What a helix and its neighboring loop ask of a nanobody: designing against a bacterial PIG-L family deacetylase

A glutamate stands out on one face of this target. It sits on a helix, carries a negative charge, and lies where the third binding loop of a nanobody comes down, so every residue placed near it has to suit an acid. Asparagines, a leucine and an alanine share the helix, and just past its end come a tyrosine, a glycine, a phenylalanine and an aspartate. The target is a PIG-L family deacetylase from bacteria, a family whose members typically remove acetyl groups from sugar-containing molecules. Every structure and every binding effect described here is computed; nothing has been measured.

Target sequence: MSTILVIAPHPDDETLGCGGTLLRHKDNGDDIHWLIVTEMTVEHGFTQERINNREKEINEVANLYGFDSVSKLGFPTARLDTVPVEKLVQQIGETIHRIRPDIIYLPYPGDIHSDHKFVFESGLSCTKWFRYSYIKRILVYETLSETEFGINPSNIKFTPNVYVDITRYLDQKIEIMKVFKSEMGEYPFPRSDQAIKALSAYRGATSGFPFAESFMLIKEVM

Starting nanobody sequence: QVQLVESGGGLVQPGGSLRLSCAASGFTFKDYRMYWVRQAPGKGPEWLSHMTGSERSTKYTDSVKGRFTISRDNAKNTLYLQMNSLKPDDTAVYYCVAKYLADPDKNYWGQGTQVTVSS

Modelled complex:
């Protein structure tokens, strides 16, 4: 039994990158924990109706996965560049200490959405063995609609070296993603049933499964 | 009006069994993680078990693991605790607790039901 923490800049990133893998962890008897870094606020132009609907979506998704906890840091969405790095690191670190995870999933820093870079860097700062001795594996997930648009040629590319068979979980992943109604669209929109299945099939073909999710393993301590 | 009403407590001999129920109203039951918590005289609260609305996450503290079973019927808005192989140390007031995963301020407690295990 392992204790899993997925760190998502926004609600839905964890499902796009890790949805099948999270379901697989739960079926294997692991504890799964969800850290959401940002939120929508009226101050930054979101309607109260949209904010309320997102809370209901988060709760429904948490129940569908069977998440053992949900933590919300409340930083402003799309504005992590305005947040003192020290505060972001401190609050992520406090959550990690409370949960004591064996395995952490982080977003890919080369993603086009800048919040992903800040979450990756701050999350990685909370992994030194003498402060966080319980962390054994750190993986980075790709995010459909974000990773493939991170095309700066000076960036290290997303280069997966871990593949997880999600064949049994793909339909559930898609149904969970549909809870985030405003995030899904009709193909060729990248967050669509067809695009999610296509990425999973591509990673599956790379690894000998019908469908897979892929990750970059950054560190493992055995 | 949120209500959690526990029932099924009572006096039982060591080795016996009881089934506790918690009837919930005033909120959407399937959206809440449900807990059983007990408090023995002179001790702090002990969080025994919980179950999410999807029923994918079930947890037990070591003192009751293998003897107690948490379950829920979302159609009847009812939480259950089947307690087997009861011991004198299980004597306590048992509380039903409901928590909304996405909002930590939405926590509700029942009034409790007494369980006494004695020969």
């Amino acid at each position: 039994m392992s204790t899993i923490l997925v760190i998502a800049p926004h609600p839905d990133d964890e499902t796009l990158g890790c949805g099948g893998t999270l379901l697989r962890h739960k079926d294997n008897g692991d504890d799964i924990h969800w850290l959401i870094v940002t939120e929508m606020t009226v101050e930054h132009g979101f309607t109260q109706e949209r904010i309320n609907n997102r809370e209901k979506e988060i709760n429904e998704v948490a129940n569908l996965y069977g998440f053992d906890s949900v933590s919300k840091l409340g930083f402003p969405t799309a504005r992590l560049d305005t947040v003192p790095v020290e505060k972001l690191v401190q609050q992520i670190g406090e959550t990690i200490h409370r949960i004591r995870p064996d395995i952490i999933y982080l977003p890919y820093p080369g993603d086009i959405h800048s919040d992903h870079k800040f979450v990756f860097e701050s999350g990685l700062s909370c992994t030194k063995w003498f402060r966080y001795s319980y962390i054994k594996r750190i993986l980075v997930y790709e995010t459909l609609s974000e990773t493939e648009f991170g095309i700066n040629p000076s960036n290290i590319k997303f280069t997966p070296n871990v593949y997880v068979d999600i064949t049994r979980y793909l339909d559930q992943k898609i149904e969970i993603m549909k809870v985030f109604k405003s995030e899904m669209g009709e193909y060729p929109f990248p967050r669509s049933d067809q695009a999610i299945k296509a990425l999973s099939a591509y990673r599956g073909a790379t690894s000998g499964f019908p469908f897979a999710e892929s990750f970059m393993l950054i560190k493992e301590v055995m | 009006q949120v209500q959690l009403v526990e029932s099924g407590g009572g006096l039982v001999q060591p080795g016996g069994s009881l089934r506790l129920s918690c009837a919930a109203s005033g909120f959407t039951f399937k959206d809440y993680r449900m807990y059983w918590v007990r408090q023995a005289p002179g001790k702090g609260p002990e969080w025994l078990s919980h179950m999410t609305g999807s029923e994918r996450s079930t947890k037990y503290t070591d003192s009751v693991k293998g003897r107690f079973t948490i379950s829920r019927d979302n159609a009847k808005n009812t939480l259950y605790l089947q307690m087997n192989s009861l011991k004198p140390d299980d004597t306590a007031v048992y509380y039903c607790v409901a928590k909304y995963l996405a909002d930590p301020d939405k926590n509700y407690w029942g009034q409790g039901t007494q369980v006494t295990v004695s020969s």

Residues are numbered sequentially along each chain, not by an antibody scheme. The glutamate is the target's Glu55. In the starting model, the nanobody's third loop (CDR3) places Tyr100 against Glu55 and Asn59, Leu101 against Ala62, and Ala102 against Ile58 and Asn59. Asp103, also in CDR3, sits close to Glu55 with the same negative charge. CDR1 and CDR2 reach Asn63, Leu64, Phe67 and the target's own Asp31.

What happens if the acid at the tip of CDR1 becomes a large aromatic? The first candidate carries D31Y. The binder's Asp31 makes hydrogen bonds through its backbone to the target's Asn59 and Asn63, while its side chain has no listed contact. The candidate is predicted to bind far worse, so the starting design remains the best design so far. The model no longer settles on a dependable placement, leaving no new contacts to read. A likely reason is that the bulky, uncharged ring does not fit where a small acid did.

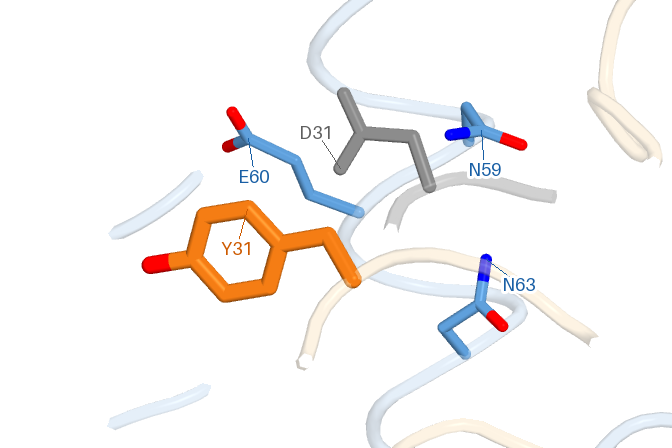
Close-up of D31Y, with the old side chain in gray, the new one in orange and the target's Asn59, Glu60 and Asn63 in blue. The close-ups each come from a single predicted structure, whose polar contacts are dashed; the text goes by what most predictions agree on, which may be fewer bonds.

Can two small polar changes, one in CDR2 and one in CDR3, alter the fit? This candidate combines S54N and D103N. Ser54 hydrogen-bonds to the backbone of the target's Asn63 and rests against Asn63 and Leu64; Asp103 faces Glu55, acid to acid. Together, the mutations are expected to enhance affinity, and both are carried forward. Asn54 now only grazes Asn63 and Leu64, and the backbone bond from Asp31 to Asn63 disappears. Asn103, however, hydrogen-bonds to Glu55 and packs against it. Removing the like charge probably helps, though the pair was not separated.

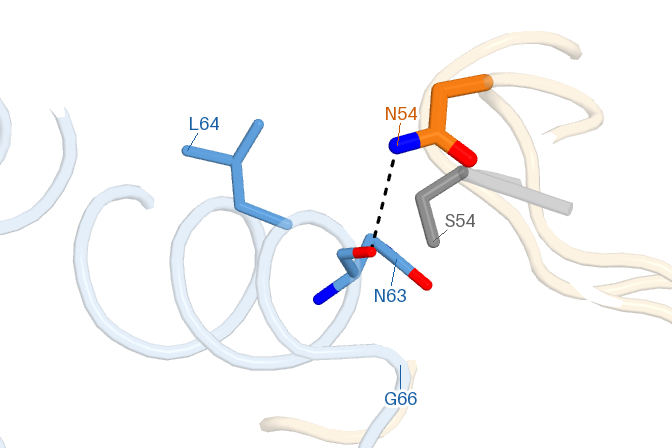
Close-up of S54N, showing the target's Asn63, Leu64 and Gly66.

Does the best design so far accept a different base in CDR1 together with a ring beside Glu55? The mutations are R33K and N103H. Arg33 hydrogen-bonds to the backbone of the target's Phe67, and Asn103 bonds to and packs on Glu55. Predicted binding is about the same, so neither mutation is kept. Lys33 makes only light contact with Asn63, Phe67 and Asp68, while His103 keeps both interactions with Glu55. Gly53 gains a backbone hydrogen bond to Asn63, but Tyr100 loses its packing on Glu55 and Lys106 its salt bridge there. These gains and losses may roughly cancel.

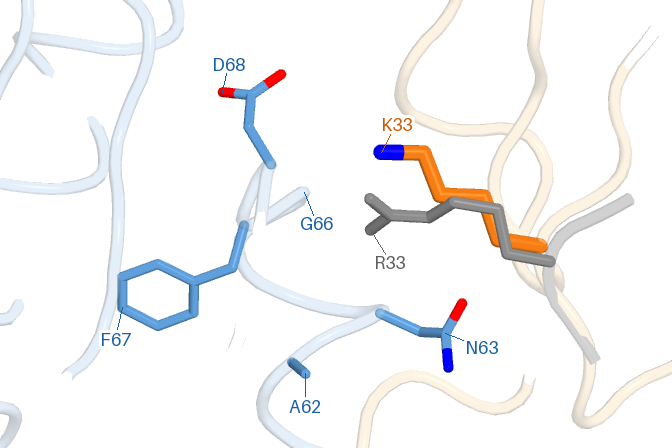
Close-up of R33K, showing the target's Ala62, Asn63, Gly66, Phe67 and Asp68.

Would a polar side chain serve in the middle of CDR3? The next candidate has A102N. Ala102 packs against the target's Glu55, Ile58 and Asn59, and its backbone hydrogen-bonds to Asn59 and Lys72. With asparagine there, the design is expected to be a far weaker binder, and alanine stays. No reliable pose emerges, so the lost contacts cannot be traced one by one. The larger, more polar side chain probably does not suit a spot that a small methyl group fills.

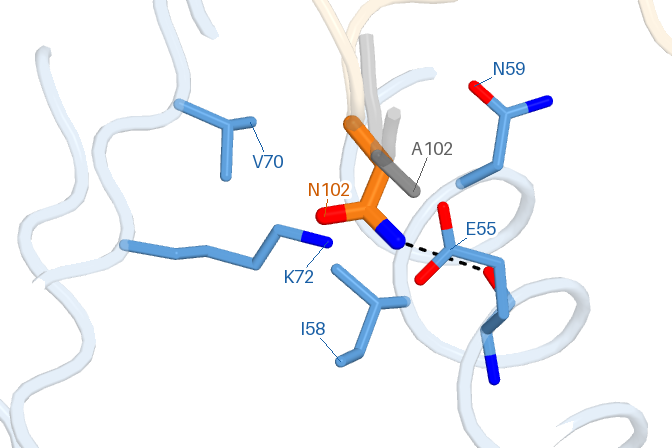
Close-up of A102N, showing the target's Glu55, Ile58, Asn59, Val70 and Lys72.

What if the tyrosine at the start of this contact stretch becomes a smaller ring? The mutation is Y100H. Tyr100 packs on the target's Glu55 and Asn59. The change is expected to reduce affinity, and the best design so far is unchanged. His100 still packs on the same two residues, but the neighboring Ala102 loses its backbone hydrogen bond to Asn59. Histidine's smaller, more polar ring may be a poorer substitute for tyrosine's broad aromatic surface.

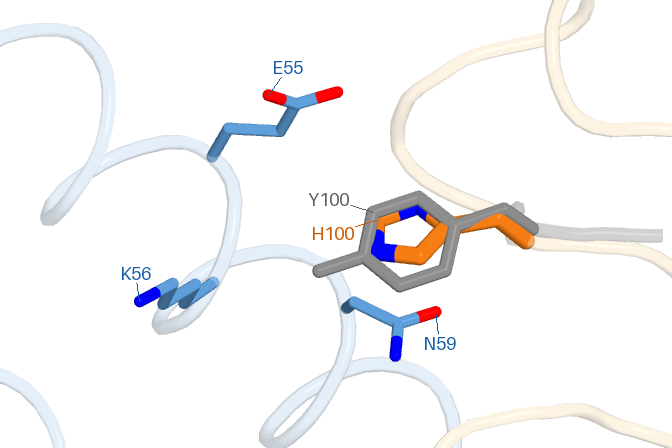
Close-up of Y100H, showing the target's Glu55, Lys56 and Asn59.

Since Glu55 is acidic, could a positive charge do the job at the same position? Here the mutation is Y100R, again replacing the ring that lies against Glu55 and Asn59. Predicted binding is far weaker, and Tyr100 remains. The model finds no trustworthy placement for the complex. Opposite charge alone seems not to make up for the lost aromatic ring.

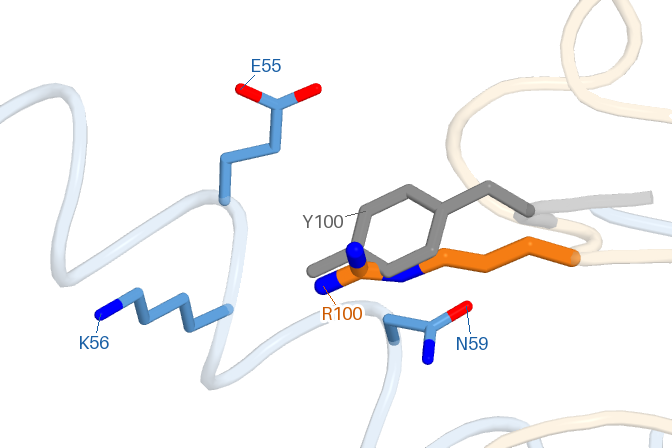
Close-up of Y100R, showing the target's Glu55, Lys56 and Asn59.

And if position 100 has no side chain at all? Y100G takes away everything that Tyr100 sets against Glu55 and Asn59. The candidate is predicted to bind much worse, and it is not carried forward. Once more, the pose is not dependable enough to list contacts. The simplest inference is that the interface needs the packing surface that glycine lacks.

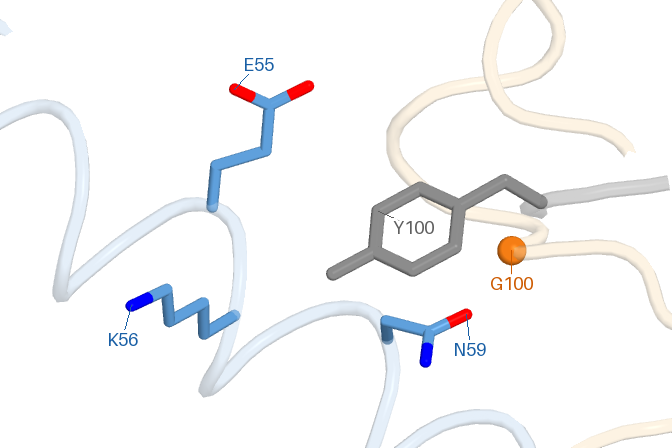
Close-up of Y100G, showing the target's Glu55, Lys56 and Asn59.

Can a longer polar side chain in CDR2 offset a lost charge in CDR3? This candidate pairs G53Q with K106V. Gly53 lightly touches the target's Asn63, and Lys106 forms a salt bridge with Glu55. Predicted binding is weaker for the pair, so both original residues stay. Gln53 does hydrogen-bond to Asn63 and pack on it, but Val106 has no lasting contact with the target, and Asn103 no longer packs on Glu55. An uncharged valine cannot replace lysine's attraction to an acid, which may outweigh the gain at Asn63, although the two changes were not tested apart.

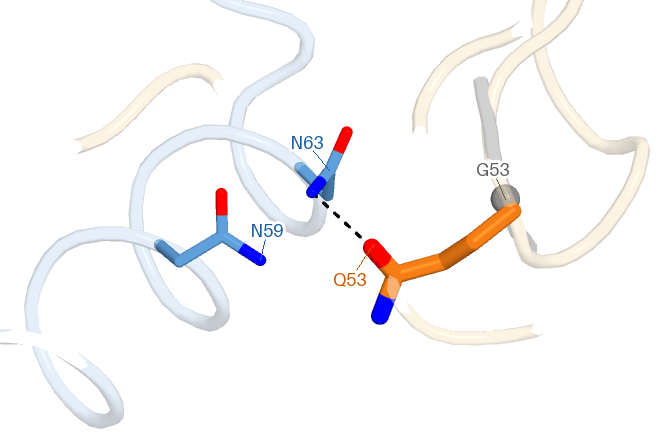
Close-up of G53Q, showing the target's Asn59 and Asn63.

How much depends on the lysine at the end of CDR2? The mutation K59P replaces Lys59, which forms salt bridges with the target's Asp31 and Asp68. Predicted binding hardly moves, and the lysine is retained. Pro59 has no steady contact with the target, so two charge pairs vanish without a clear penalty. The contacts do not explain why; perhaps these salt bridges add little in the model.

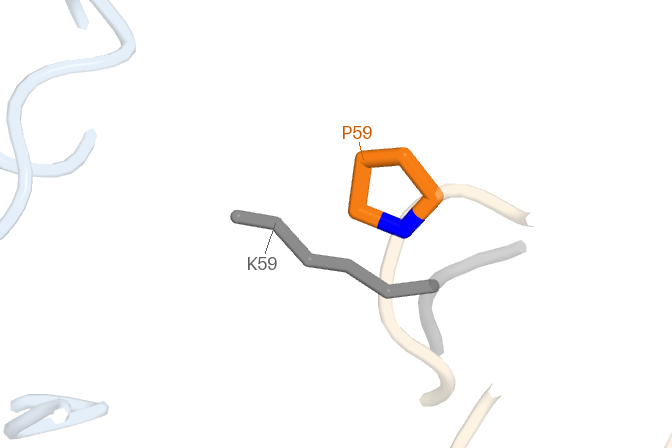
Close-up of K59P, with the old binder laid onto the new pose and no target residue close enough to be drawn.

What might a large aromatic do elsewhere in CDR2? The mutation is S57Y. Ser57 just brushes the target's Lys26. This candidate is expected to be a stronger binder, and S57Y joins the best design so far. Tyr57 packs against Lys26, Tyr65 and Gly66, and the binder's Asp31 regains its backbone hydrogen bond to Asn63. The likely benefit is a broad aromatic surface where serine offered very little.

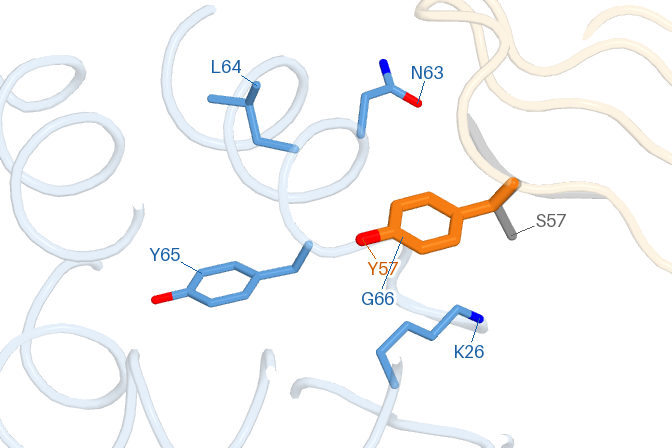
Close-up of S57Y, showing the target's Lys26, Asn63, Leu64, Tyr65 and Gly66.

Is the leucine in CDR3 essential? L101P tests it. Leu101 hydrogen-bonds to the target's Asn59 through its backbone and packs on Ala62 and Val70. The prediction shows no real difference, and leucine is kept. Pro101 packs on Asn59 instead, and Gly53 gains a backbone hydrogen bond to Asn63. Meanwhile, Ala102 stops packing on Glu55, and Asn103 loses both its hydrogen bond and its packing there. On contacts alone a loss might be expected, so the unchanged prediction remains unexplained.

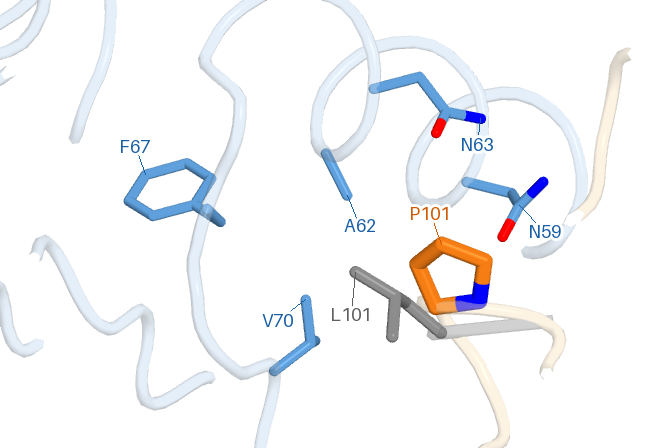
Close-up of L101P, showing the target's Asn59, Ala62, Asn63, Phe67 and Val70.

If tyrosine is one extreme at position 31, what about a slightly longer acid? The mutation is D31E. Asp31 again bonds through its backbone to the target's Asn59 and Asn63. The candidate is predicted to bind about as well as the best design so far, which keeps its aspartate. Glu31 makes the same two backbone hydrogen bonds. Keeping the charge and adding only a little length probably disturbs nothing important.

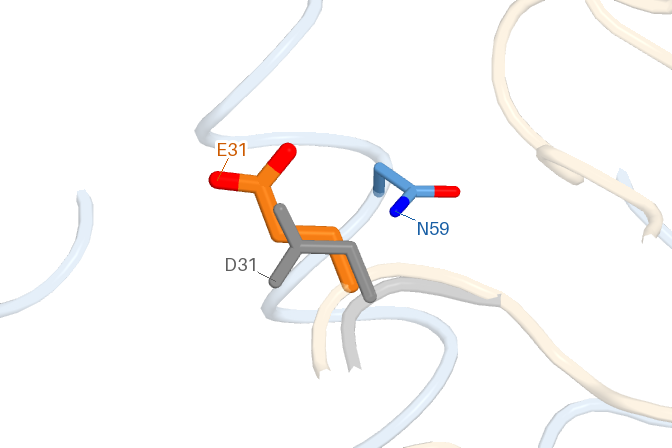
Close-up of D31E, showing the target's Asn59.

Can CDR1 and CDR3 both take smaller polar groups? R33N and Y100H are introduced together. Arg33 hydrogen-bonds to the backbone of the target's Phe67, and Tyr100 packs on Glu55 and Asn59. A large drop in affinity is expected, and both mutations are left behind. Asn33 only skims Asn63, while His100 still packs on Glu55 and Asn59. The backbone bonds from Asp31 to Asn63 and from Ala102 to Asn59 are lost. Asparagine may be too short to replace arginine's reach; the histidine, already predicted to weaken binding by itself, may add to the damage.

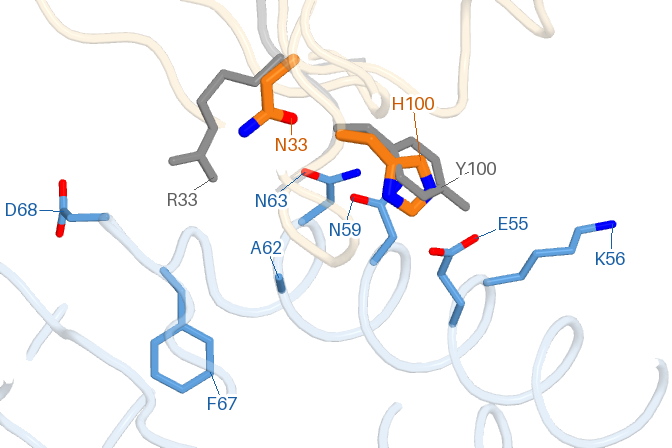
Close-up of R33N and Y100H, showing the target's Glu55, Asn59, Asn63, Phe67 and Asp68 among the nearby residues.

Does position 33 need a positive charge, or just a polar group with some length? R33Q removes the charge from the arginine that bonds to the backbone of Phe67. Predicted binding is stronger, and Gln33 is carried forward. It keeps the hydrogen bond to the backbone of Phe67, and Gly53 gains a backbone hydrogen bond to the target's Asn63. A neutral side chain that is long enough to hold the bond seems to suffice.

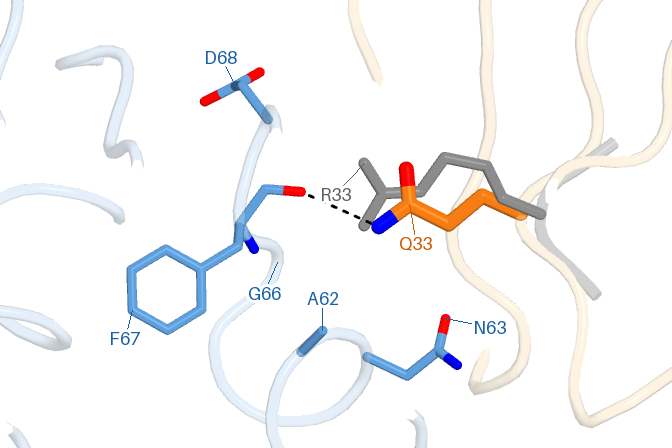
Close-up of R33Q, showing the target's Ala62, Asn63, Gly66, Phe67 and Asp68.

Could greasy side chains replace polar and aromatic ones at both sites? This candidate carries Q33L and Y100I. Gln33 bonds to the backbone of Phe67, and Tyr100 packs on Glu55 and Asn59. The pair is predicted to bind far worse, so neither is kept. Leu33 has a backbone hydrogen bond to Asn63 but no longer bonds to Phe67, and Ile100 merely grazes Asn59. Also gone are Gly53's bond to Asn63, Asn103's packing on Glu55 and Lys106's salt bridge with Glu55. Aliphatic groups probably lack the polarity and aromatic surface used here, though the share of each is unknown.

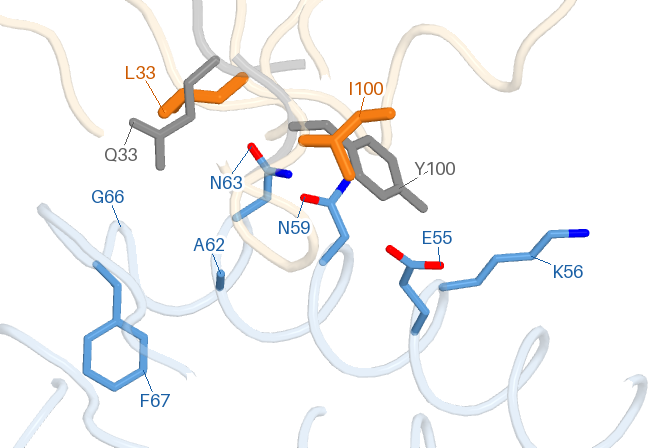
Close-up of Q33L and Y100I, showing the target's Glu55, Asn59, Asn63 and Phe67 among the nearby residues.

Does position 57 need its whole ring? Y57T replaces the tyrosine that packs on the target's Lys26, Tyr65 and Gly66. The smaller side chain is expected to reduce affinity, and Tyr57 stays. Thr57 keeps only the packing on Lys26. Gly53 loses its backbone bond to Asn63, and Arg56 its hydrogen bond to Gln172. Threonine is probably too small to cover the same surface.

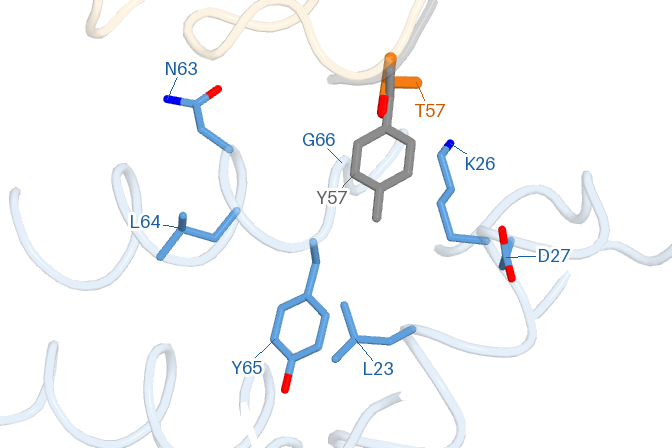
Close-up of Y57T, showing the target's Lys26, Tyr65 and Gly66 among the nearby residues.

The best design overall is therefore the one with R33Q, S54N, S57Y and D103N. It is predicted to bind far better than the starting nanobody, with a confidently modelled interface.

Final nanobody sequence: QVQLVESGGGLVQPGGSLRLSCAASGFTFKDYQMYWVRQAPGKGPEWLSHMTGNERYTKYTDSVKGRFTISRDNAKNTLYLQMNSLKPDDTAVYYCVAKYLANPDKNYWGQGTQVTVSS

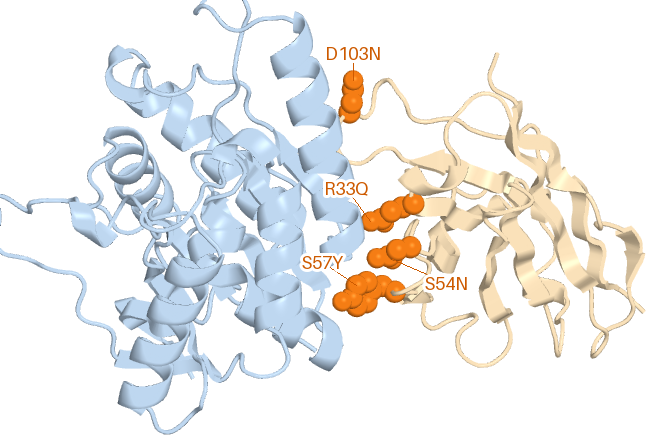
The whole final complex, with the target in pale blue, the binder in pale orange and the side chains that differ from the start as orange spheres.

What does this target want from a binder? The predictions favor a CDR3 built around the helix. Position 100 calls for tyrosine against Glu55 and Asn59: histidine, arginine and glycine were each predicted to be worse there. Position 102 favors a small alanine, and asparagine is best avoided. Near Glu55, a neutral polar residue at position 103 looks preferable to an acid, but that rests on a mutation made alongside S54N. Lys106 offers a matching charge for Glu55; its loss was tested only together with G53Q.

In CDR2, position 57 favors a tyrosine that can cover Lys26, Tyr65 and Gly66, and both serine and threonine look too small. In CDR1, position 33 favors glutamine, polar and long enough to bond to the backbone of Phe67. Asparagine and leucine look unpromising there, though each was tried only with a change at position 100. Position 31 accepts aspartate or glutamate, but not tyrosine.

Some contacts matter less than they appear to. Proline at 59 or 101 left predicted binding about the same despite lost interactions, so neither the salt bridges of Lys59 nor the packing of Leu101 should be treated as indispensable. The predictions favor protecting the aromatic and small residues that meet the helix first, then adding surface over the neighboring loop.